The target is a bacterial helix-turn-helix transcriptional regulator.

Target sequence: MIRLVLNQYLDKKGITRYELSKRTGIRFQIVDNYYKNKVVRYDSDLLNRMCEALNCDITDLIEYQKDETP

Starting binder sequence: SAERRLLERAARAARARVRPGLPESLLREIARFHVDETLAEARGKGLRPEEISEETIEAMVENIVEQVEEADRLARGESANQ

The two are predicted to dock like this:
């Protein structure tokens, strides 16, 4: 299944949702929805802006977990 | 100004809800960010600061509280180790 792991990445880096929202100019509620995995349809522009602000790759923020349980 | 009064109200409300001992500068920084965002959204809708609903203000304060406490946890390093 495809899921966001933004929450894990931000926690690992010590970066708050507030800080990410400030860096990207993305409304806080939207960043929060991505953080809490409340989003079903991902906006590629928003993901691009997050990667640029965090200086990371998309694979740091989203993953495909095969249908096998780890 | 109406903007300054909203900030002071939001900061006071958030301070009453966060745990004691959190840095005031952190709370005000985060509160200022959320207030500025709320004001910009209201302006885009043609609303003046005093026309922002109590429900919107309450939601804003809840976000401020959550983010202040998150920043405190991350500064302590506890959530990073899940």

Everything said here about structures and binding comes from computational prediction, not from measurement.

## Mutant 1: L74N

L74N, in helix 3 of the binder, ranked higher than the starting design. The starting design could not be placed reliably on the target, so there were no old leucine contacts to compare. In the mutant, N74 lay against the target's loop residue G14 and hydrogen-bonded to its backbone.

Glycine has no side chain, which tends to leave its backbone accessible. An asparagine amide can pair with those polar atoms and a leucine cannot, so the new bond plausibly helped settle the binder in one position. This mutant became the best design so far.

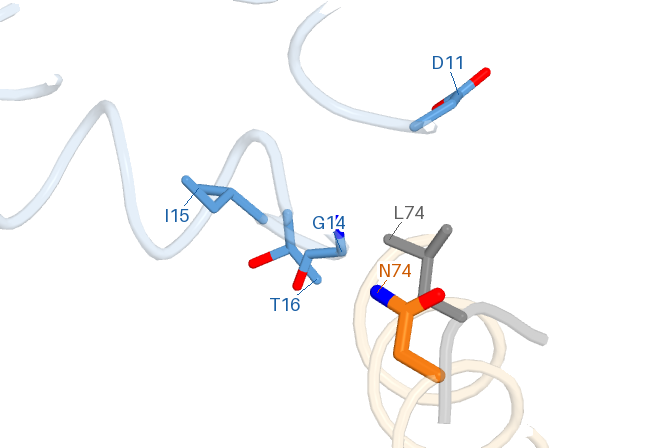
L74N near target residues D11, G14, I15 and T16, with the old side chain in gray, the new one in orange and the target's residues in blue. Only one of the repeated predictions is pictured each time, with dashes for its possible hydrogen bonds; the description keeps to bonds found in a majority of the models.

## Mutant 2: F33W

Putting F33W into helix 2 gave a mutant that ranked far lower than the best design so far. The binder's F33 had rested against Y18, S21 and K22, all on one target helix. With tryptophan there, the prediction no longer settled on a dependable complex. The likely problem was size, since a fused double ring needs more room than a phenyl ring and may not have fitted against that helix. F33 was kept.

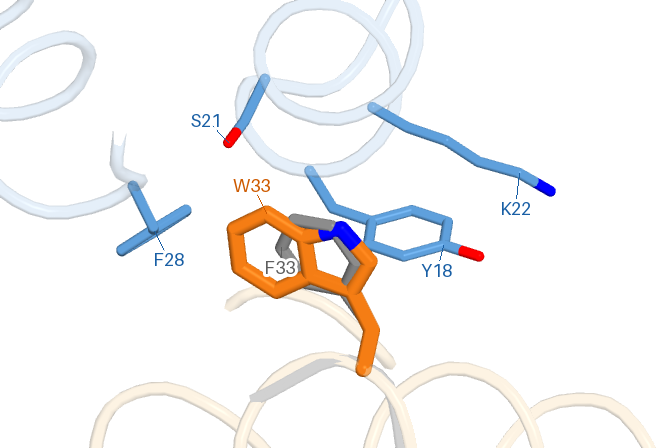
F33W laid onto the earlier design's pose, with target residues Y18, S21, K22 and F28.

## Mutant 3: Q67N and E70Y

Together, Q67N and E70Y in helix 3 ranked far lower. The binder's Q67 had hydrogen-bonded to the backbone of target residues R17 and Y18, while touching both of them and F28. Its neighbor E70 had sat against the target's T16 and formed a salt bridge with R17, although it was also close to the negatively charged D11.

The double mutant had no trustworthy binding position. Asparagine shortens the reach of the amide by one carbon, and tyrosine replaces a charge with a bulky ring. Either could have weakened the predicted hold around R17, and this mutant could not tell them apart. Both were dropped.

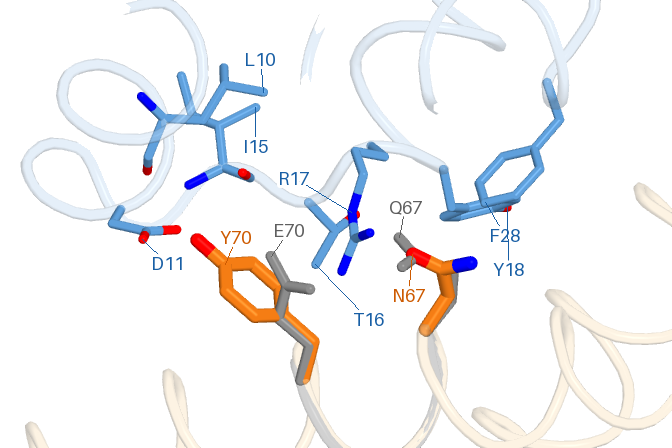
Q67N and E70Y laid onto the earlier design's pose, with target residues including D11, T16, R17, Y18 and F28.

## Mutant 4: E70N

On its own, E70N also ranked far lower, and the binder's placement became uncertain. A neutral residue here might look attractive, because it would remove the repulsion between the binder's E70 and the target's D11. But it also gives up the salt bridge to the target's R17, and the shorter side chain might not reach T16. The result suggested that those contacts were worth more than the nearby like charge cost, so the glutamate stayed.

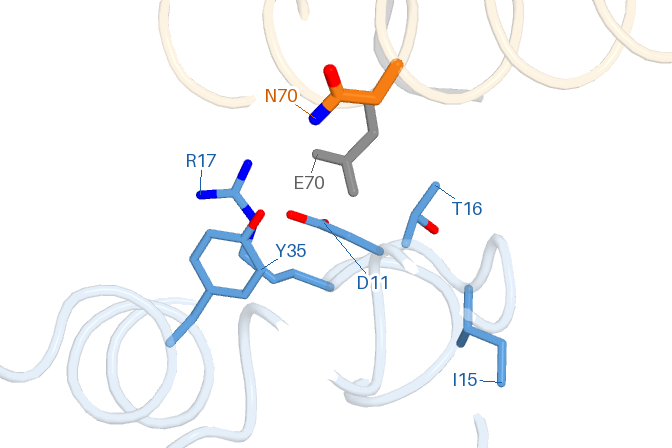
E70N laid onto the earlier design's pose, with target residues including D11, T16 and R17.

## Mutant 5: E29R and E55R

The pair E29R, in helix 2, and E55R, in helix 3, ranked higher than the best design so far. The binder's E29 had leaned on the target's Y18, hydrogen-bonded to it and made a salt bridge with K22. R29 only grazed Y18. Binder position 55 had no consistent contact with the target as either glutamate or arginine.

The contacts did not explain the gain, since the mutant lost interactions. A shift in overall charge or in the binder's own stability might have contributed, but neither mutation was tested alone. Both were carried forward.

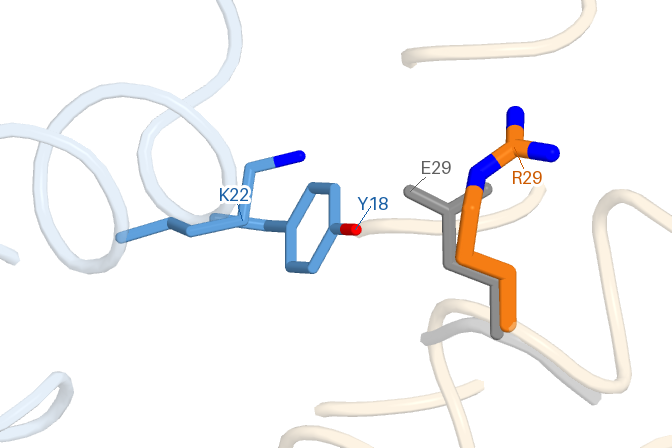
E29R with target residues Y18 and K22.

## Mutant 6: I30M and A71S

Combining I30M in helix 2 with A71S in helix 3 dropped the design far lower in the ranking. The binder's I30 had been nestled against the target's Y18, while A71 had only brushed T16. No reliable complex emerged for the mutant.

Methionine is longer and more flexible than the branched isoleucine and may have supported the tyrosine ring less well. Serine, meanwhile, is less favorable in a helix than alanine. The loss could have come from either, and neither was kept.

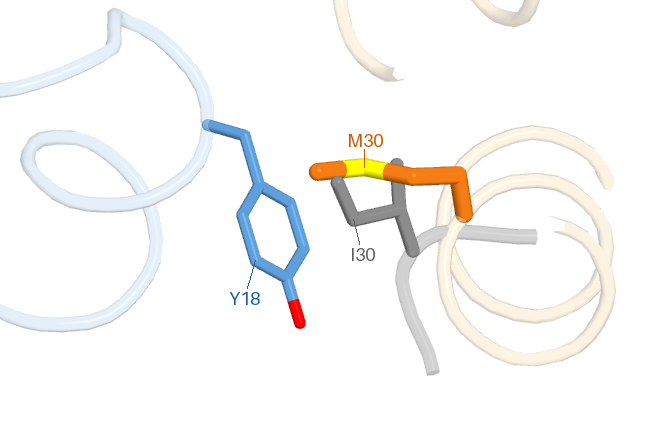
I30M with target residue Y18.

## Mutant 7: H34F

With H34F in helix 2, the design ranked far higher. The binder's histidine had contacted only the target's F28, whereas the phenylalanine reached both F28 and Y18.

These two aromatic target residues offer a largely nonpolar surface. A phenyl ring is slightly larger than histidine's ring and has no nitrogens that need hydrogen-bond partners when buried. It probably suited that surface better, and it linked two residues that other binder side chains were already touching. H34F joined L74N, E29R and E55R in the best design so far.

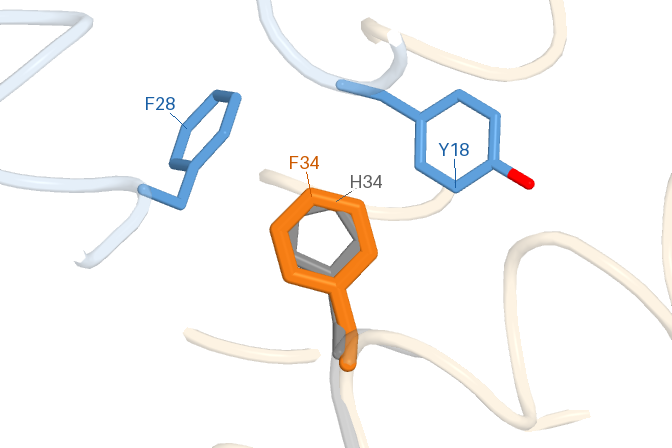
H34F with target residues Y18 and F28.

## Mutant 8: I30L and E41F

A mutant carrying I30L and E41F, both in helix 2, ranked lower. Leucine at binder position 30 still met the target's Y18, as isoleucine had. At position 41, glutamate had both lain along the target's R27 and formed a salt bridge with it, and phenylalanine kept the contact without the charge pairing.

Losing the salt bridge was the most visible change and a reasonable suspect. Leucine branches differently from isoleucine, though, and a poorer fit against Y18 could not be excluded. Both mutations were discarded.

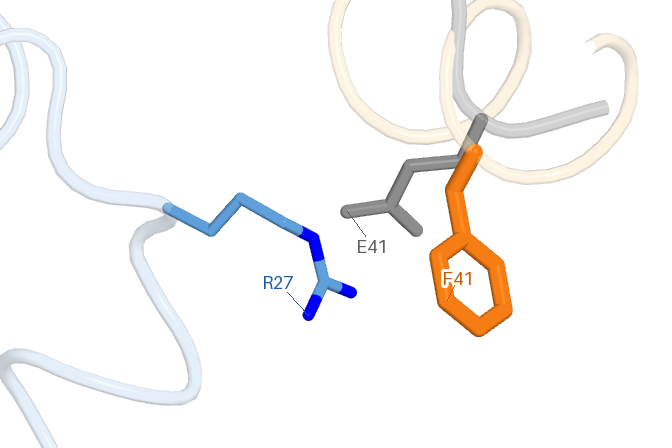
E41F with target residue R27.

## Mutant 9: E70Y and A71N

E70Y, this time paired with the adjacent A71N in helix 3, ranked far lower and left the binder without a well-defined position. Tyrosine could not replace the salt bridge from the binder's E70 to the target's R17. Asparagine put a larger, polar group where A71 had made only slight contact with the target's T16.

The result agreed with the earlier mutants that removed E70, but A71N may have done damage of its own. The best design so far was unchanged.

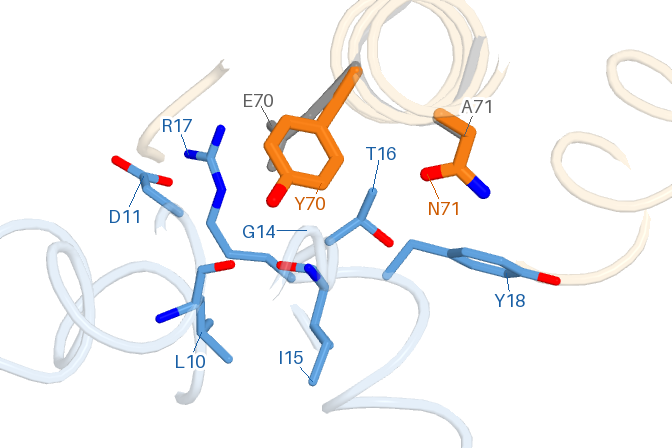
E70Y and A71N laid onto the earlier design's pose, with target residues including D11, T16, R17 and Y18.

## Mutant 10: E37Q and Q67R

E37Q in helix 2 plus Q67R in helix 3 ranked far lower as well. The binder's E37 had fitted against the target's R27 and F28 and hydrogen-bonded to the F28 backbone. Q67 had bonded to the backbone of R17 and Y18 while touching the rings of Y18 and F28. The mutant could not be docked with any certainty.

Glutamine keeps glutamate's length but loses the negative charge beside the target's R27. Arginine at 67 brings extra length and a positive charge close to the target's R17. Both were plausible causes, and neither mutation was retained.

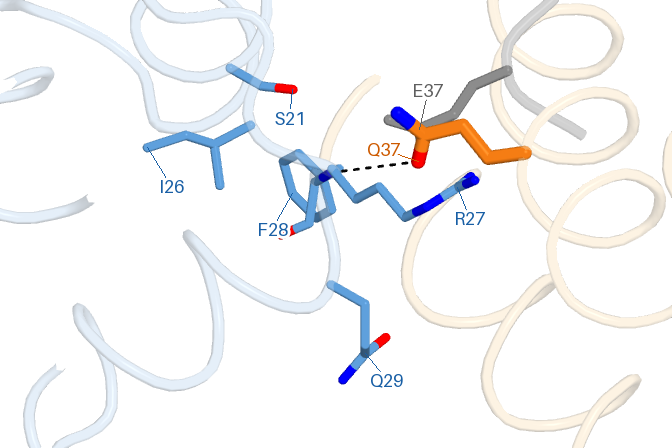
E37Q with target residues including I26, R27 and F28.

## Mutant 11: A71L

The single mutation A71L in helix 3 ranked lower. Where alanine had just skimmed the target's T16, leucine pressed against T16, Y18 and E19. At the same time, the binder's F34 lost its contact with Y18.

The larger side chain may have nudged Y18 or the binder enough to spoil the aromatic contact that came with H34F. Contacts gained at one position can cost more useful ones elsewhere. A71 stayed.

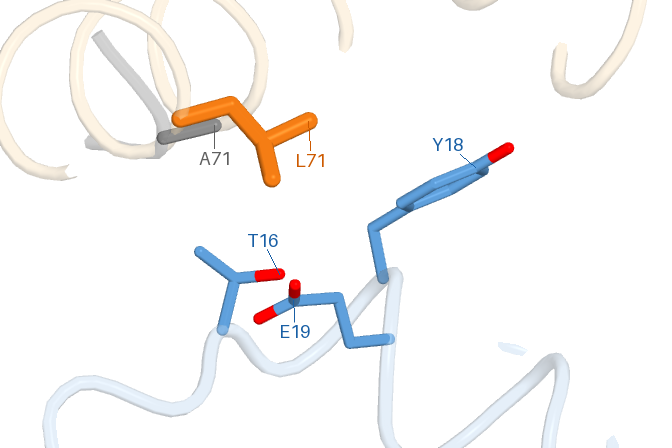
A71L with target residues T16, Y18 and E19.

## Mutant 12: E66P

Introducing E66P into helix 3 moved the design lower in the ranking. The binder's E66 had made a salt bridge with the target's R17, alongside the one from E70, and proline made no lasting contact with the target. Proline also lacks the backbone NH that a helix needs, and here it sat directly before Q67. The drop could have reflected the missing charge, a distorted helix or both, and the mutation was not kept.

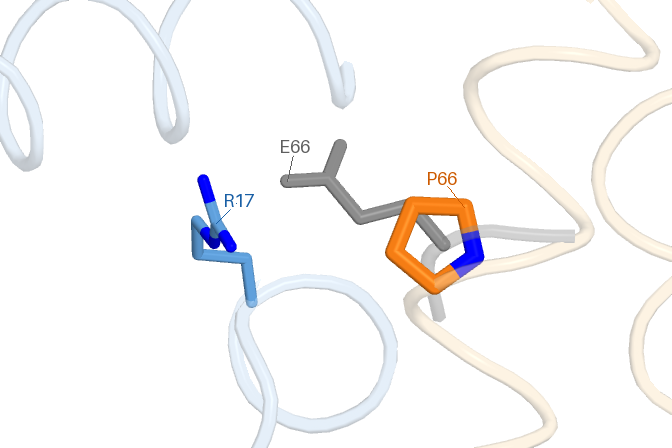
E66P with target residue R17.

## Mutant 13: E37D

Even the conservative E37D, in helix 2, ranked lower. Aspartate formed a salt bridge with the target's R27, but it lost the close fit against R27 and F28 and the hydrogen bond to the F28 backbone that glutamate had provided. Since the charge was unchanged, reach was probably what mattered. The new salt bridge apparently did not make up for the lost contacts, so E37 remained.

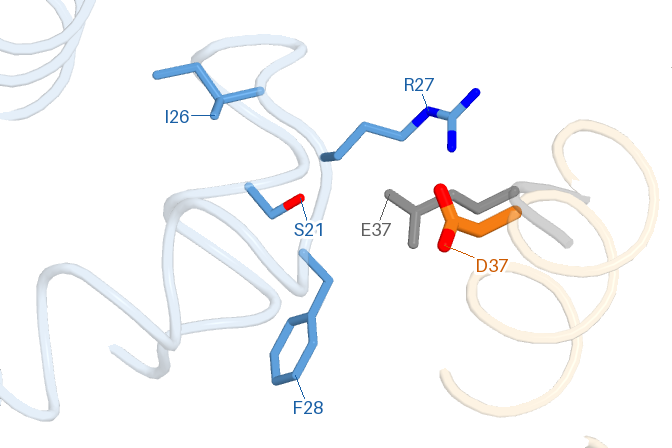
E37D with target residues S21, I26, R27 and F28.

## Mutant 14: F33Y

F33Y in helix 2 ranked about level with the best design so far. Tyrosine preserved the phenylalanine's contacts with the target's Y18, S21 and K22. It also added hydrogen bonds to the S21 side chain and to the backbone of S21 and K22.

Those bonds brought no clear benefit, perhaps because they only replaced bonds to water. Taken with F33W, this suggested that the site accepted a single aromatic ring, with or without a hydroxyl. F33 was left in place.

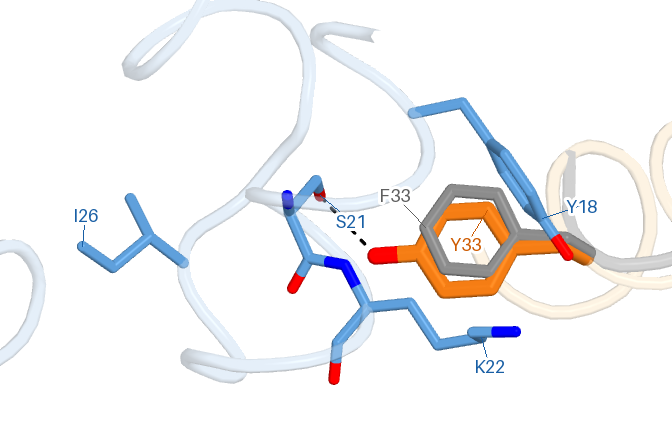
F33Y with target residues Y18, S21, K22 and I26.

## Mutant 15: Q67N

Tested alone, Q67N in helix 3 ranked far lower. The asparagine still touched the target's Y18 and F28 and still hydrogen-bonded to the Y18 backbone, but the bond to the R17 backbone was gone.

Glutamine's extra carbon seemed to let its amide reach the backbone of both residues. Such bonds depend closely on distance and angle, which may be why so small a change cost so much. Q67 was retained.

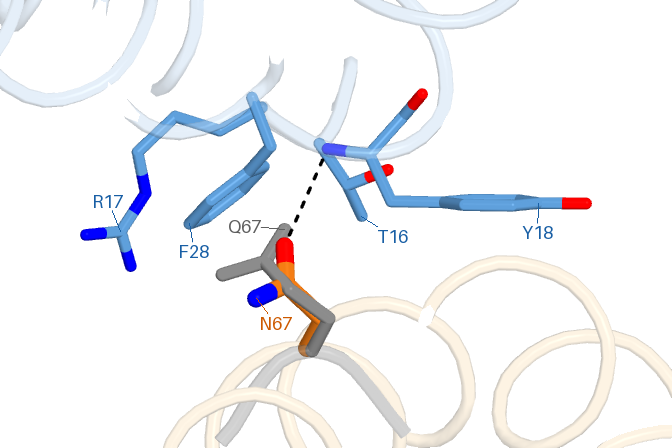
Q67N with target residues T16, R17, Y18 and F28.

## Mutant 16: I30W

Changing helix 2 with I30W produced a mutant that ranked far lower and had no dependable binding position. The binder's I30 had sat against the target's Y18, which F33, F34 and Q67 also contacted. A tryptophan probably had too little room in that crowded spot, and it was not carried forward.

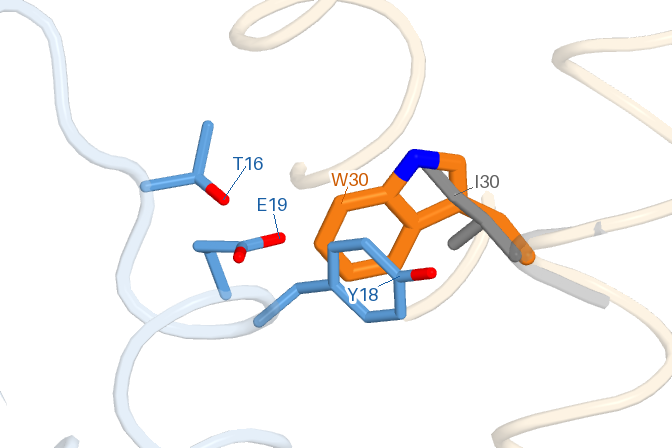
I30W laid onto the earlier design's pose, with target residues T16, Y18 and E19.

## The best design and what the target wants

The best design overall carried E29R, H34F, E55R and L74N. It ranked far higher than the starting design, and its interface was predicted with confidence.

Final binder sequence: SAERRLLERAARAARARVRPGLPESLLRRIARFFVDETLAEARGKGLRPEEISERTIEAMVENIVEQVEEADRNARGESANQ

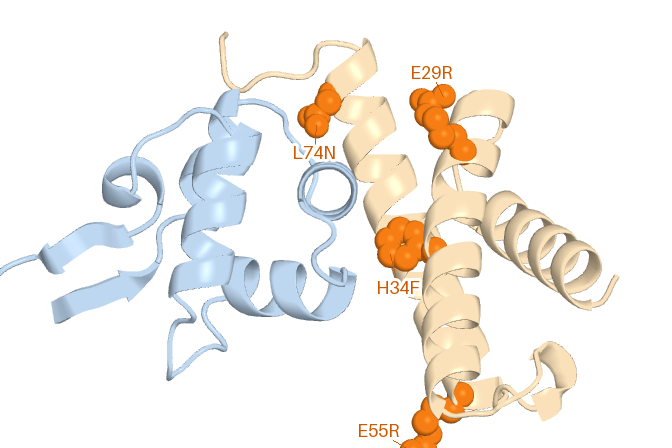
The whole final complex, with the target in pale blue, the binder in pale orange and the side chains that differ from the start as orange spheres.

The predictions favored a snug, mostly nonpolar fit around the target's Y18 and F28. On the binder, that meant isoleucine at 30, phenylalanine or tyrosine at 33, and phenylalanine at 34 to span both rings, with N63 also touching F28. They favored polar side chains of the right length for the target's exposed backbone: Q67 for R17 and Y18, E37 for F28, and N74 for G14. They also favored acidic partners for the target's arginines, with E66 and E70 at R17 and E41 at R27. The evidence was strongest for E70, despite the nearby D11, and weakest for E41, which was never changed alone.

The changes to avoid, according to these predictions, were extra bulk near Y18 (tryptophan at 30 or 33, leucine at 71), shorter side chains at 37 or 67, loss of the glutamate at 70, and proline at 66.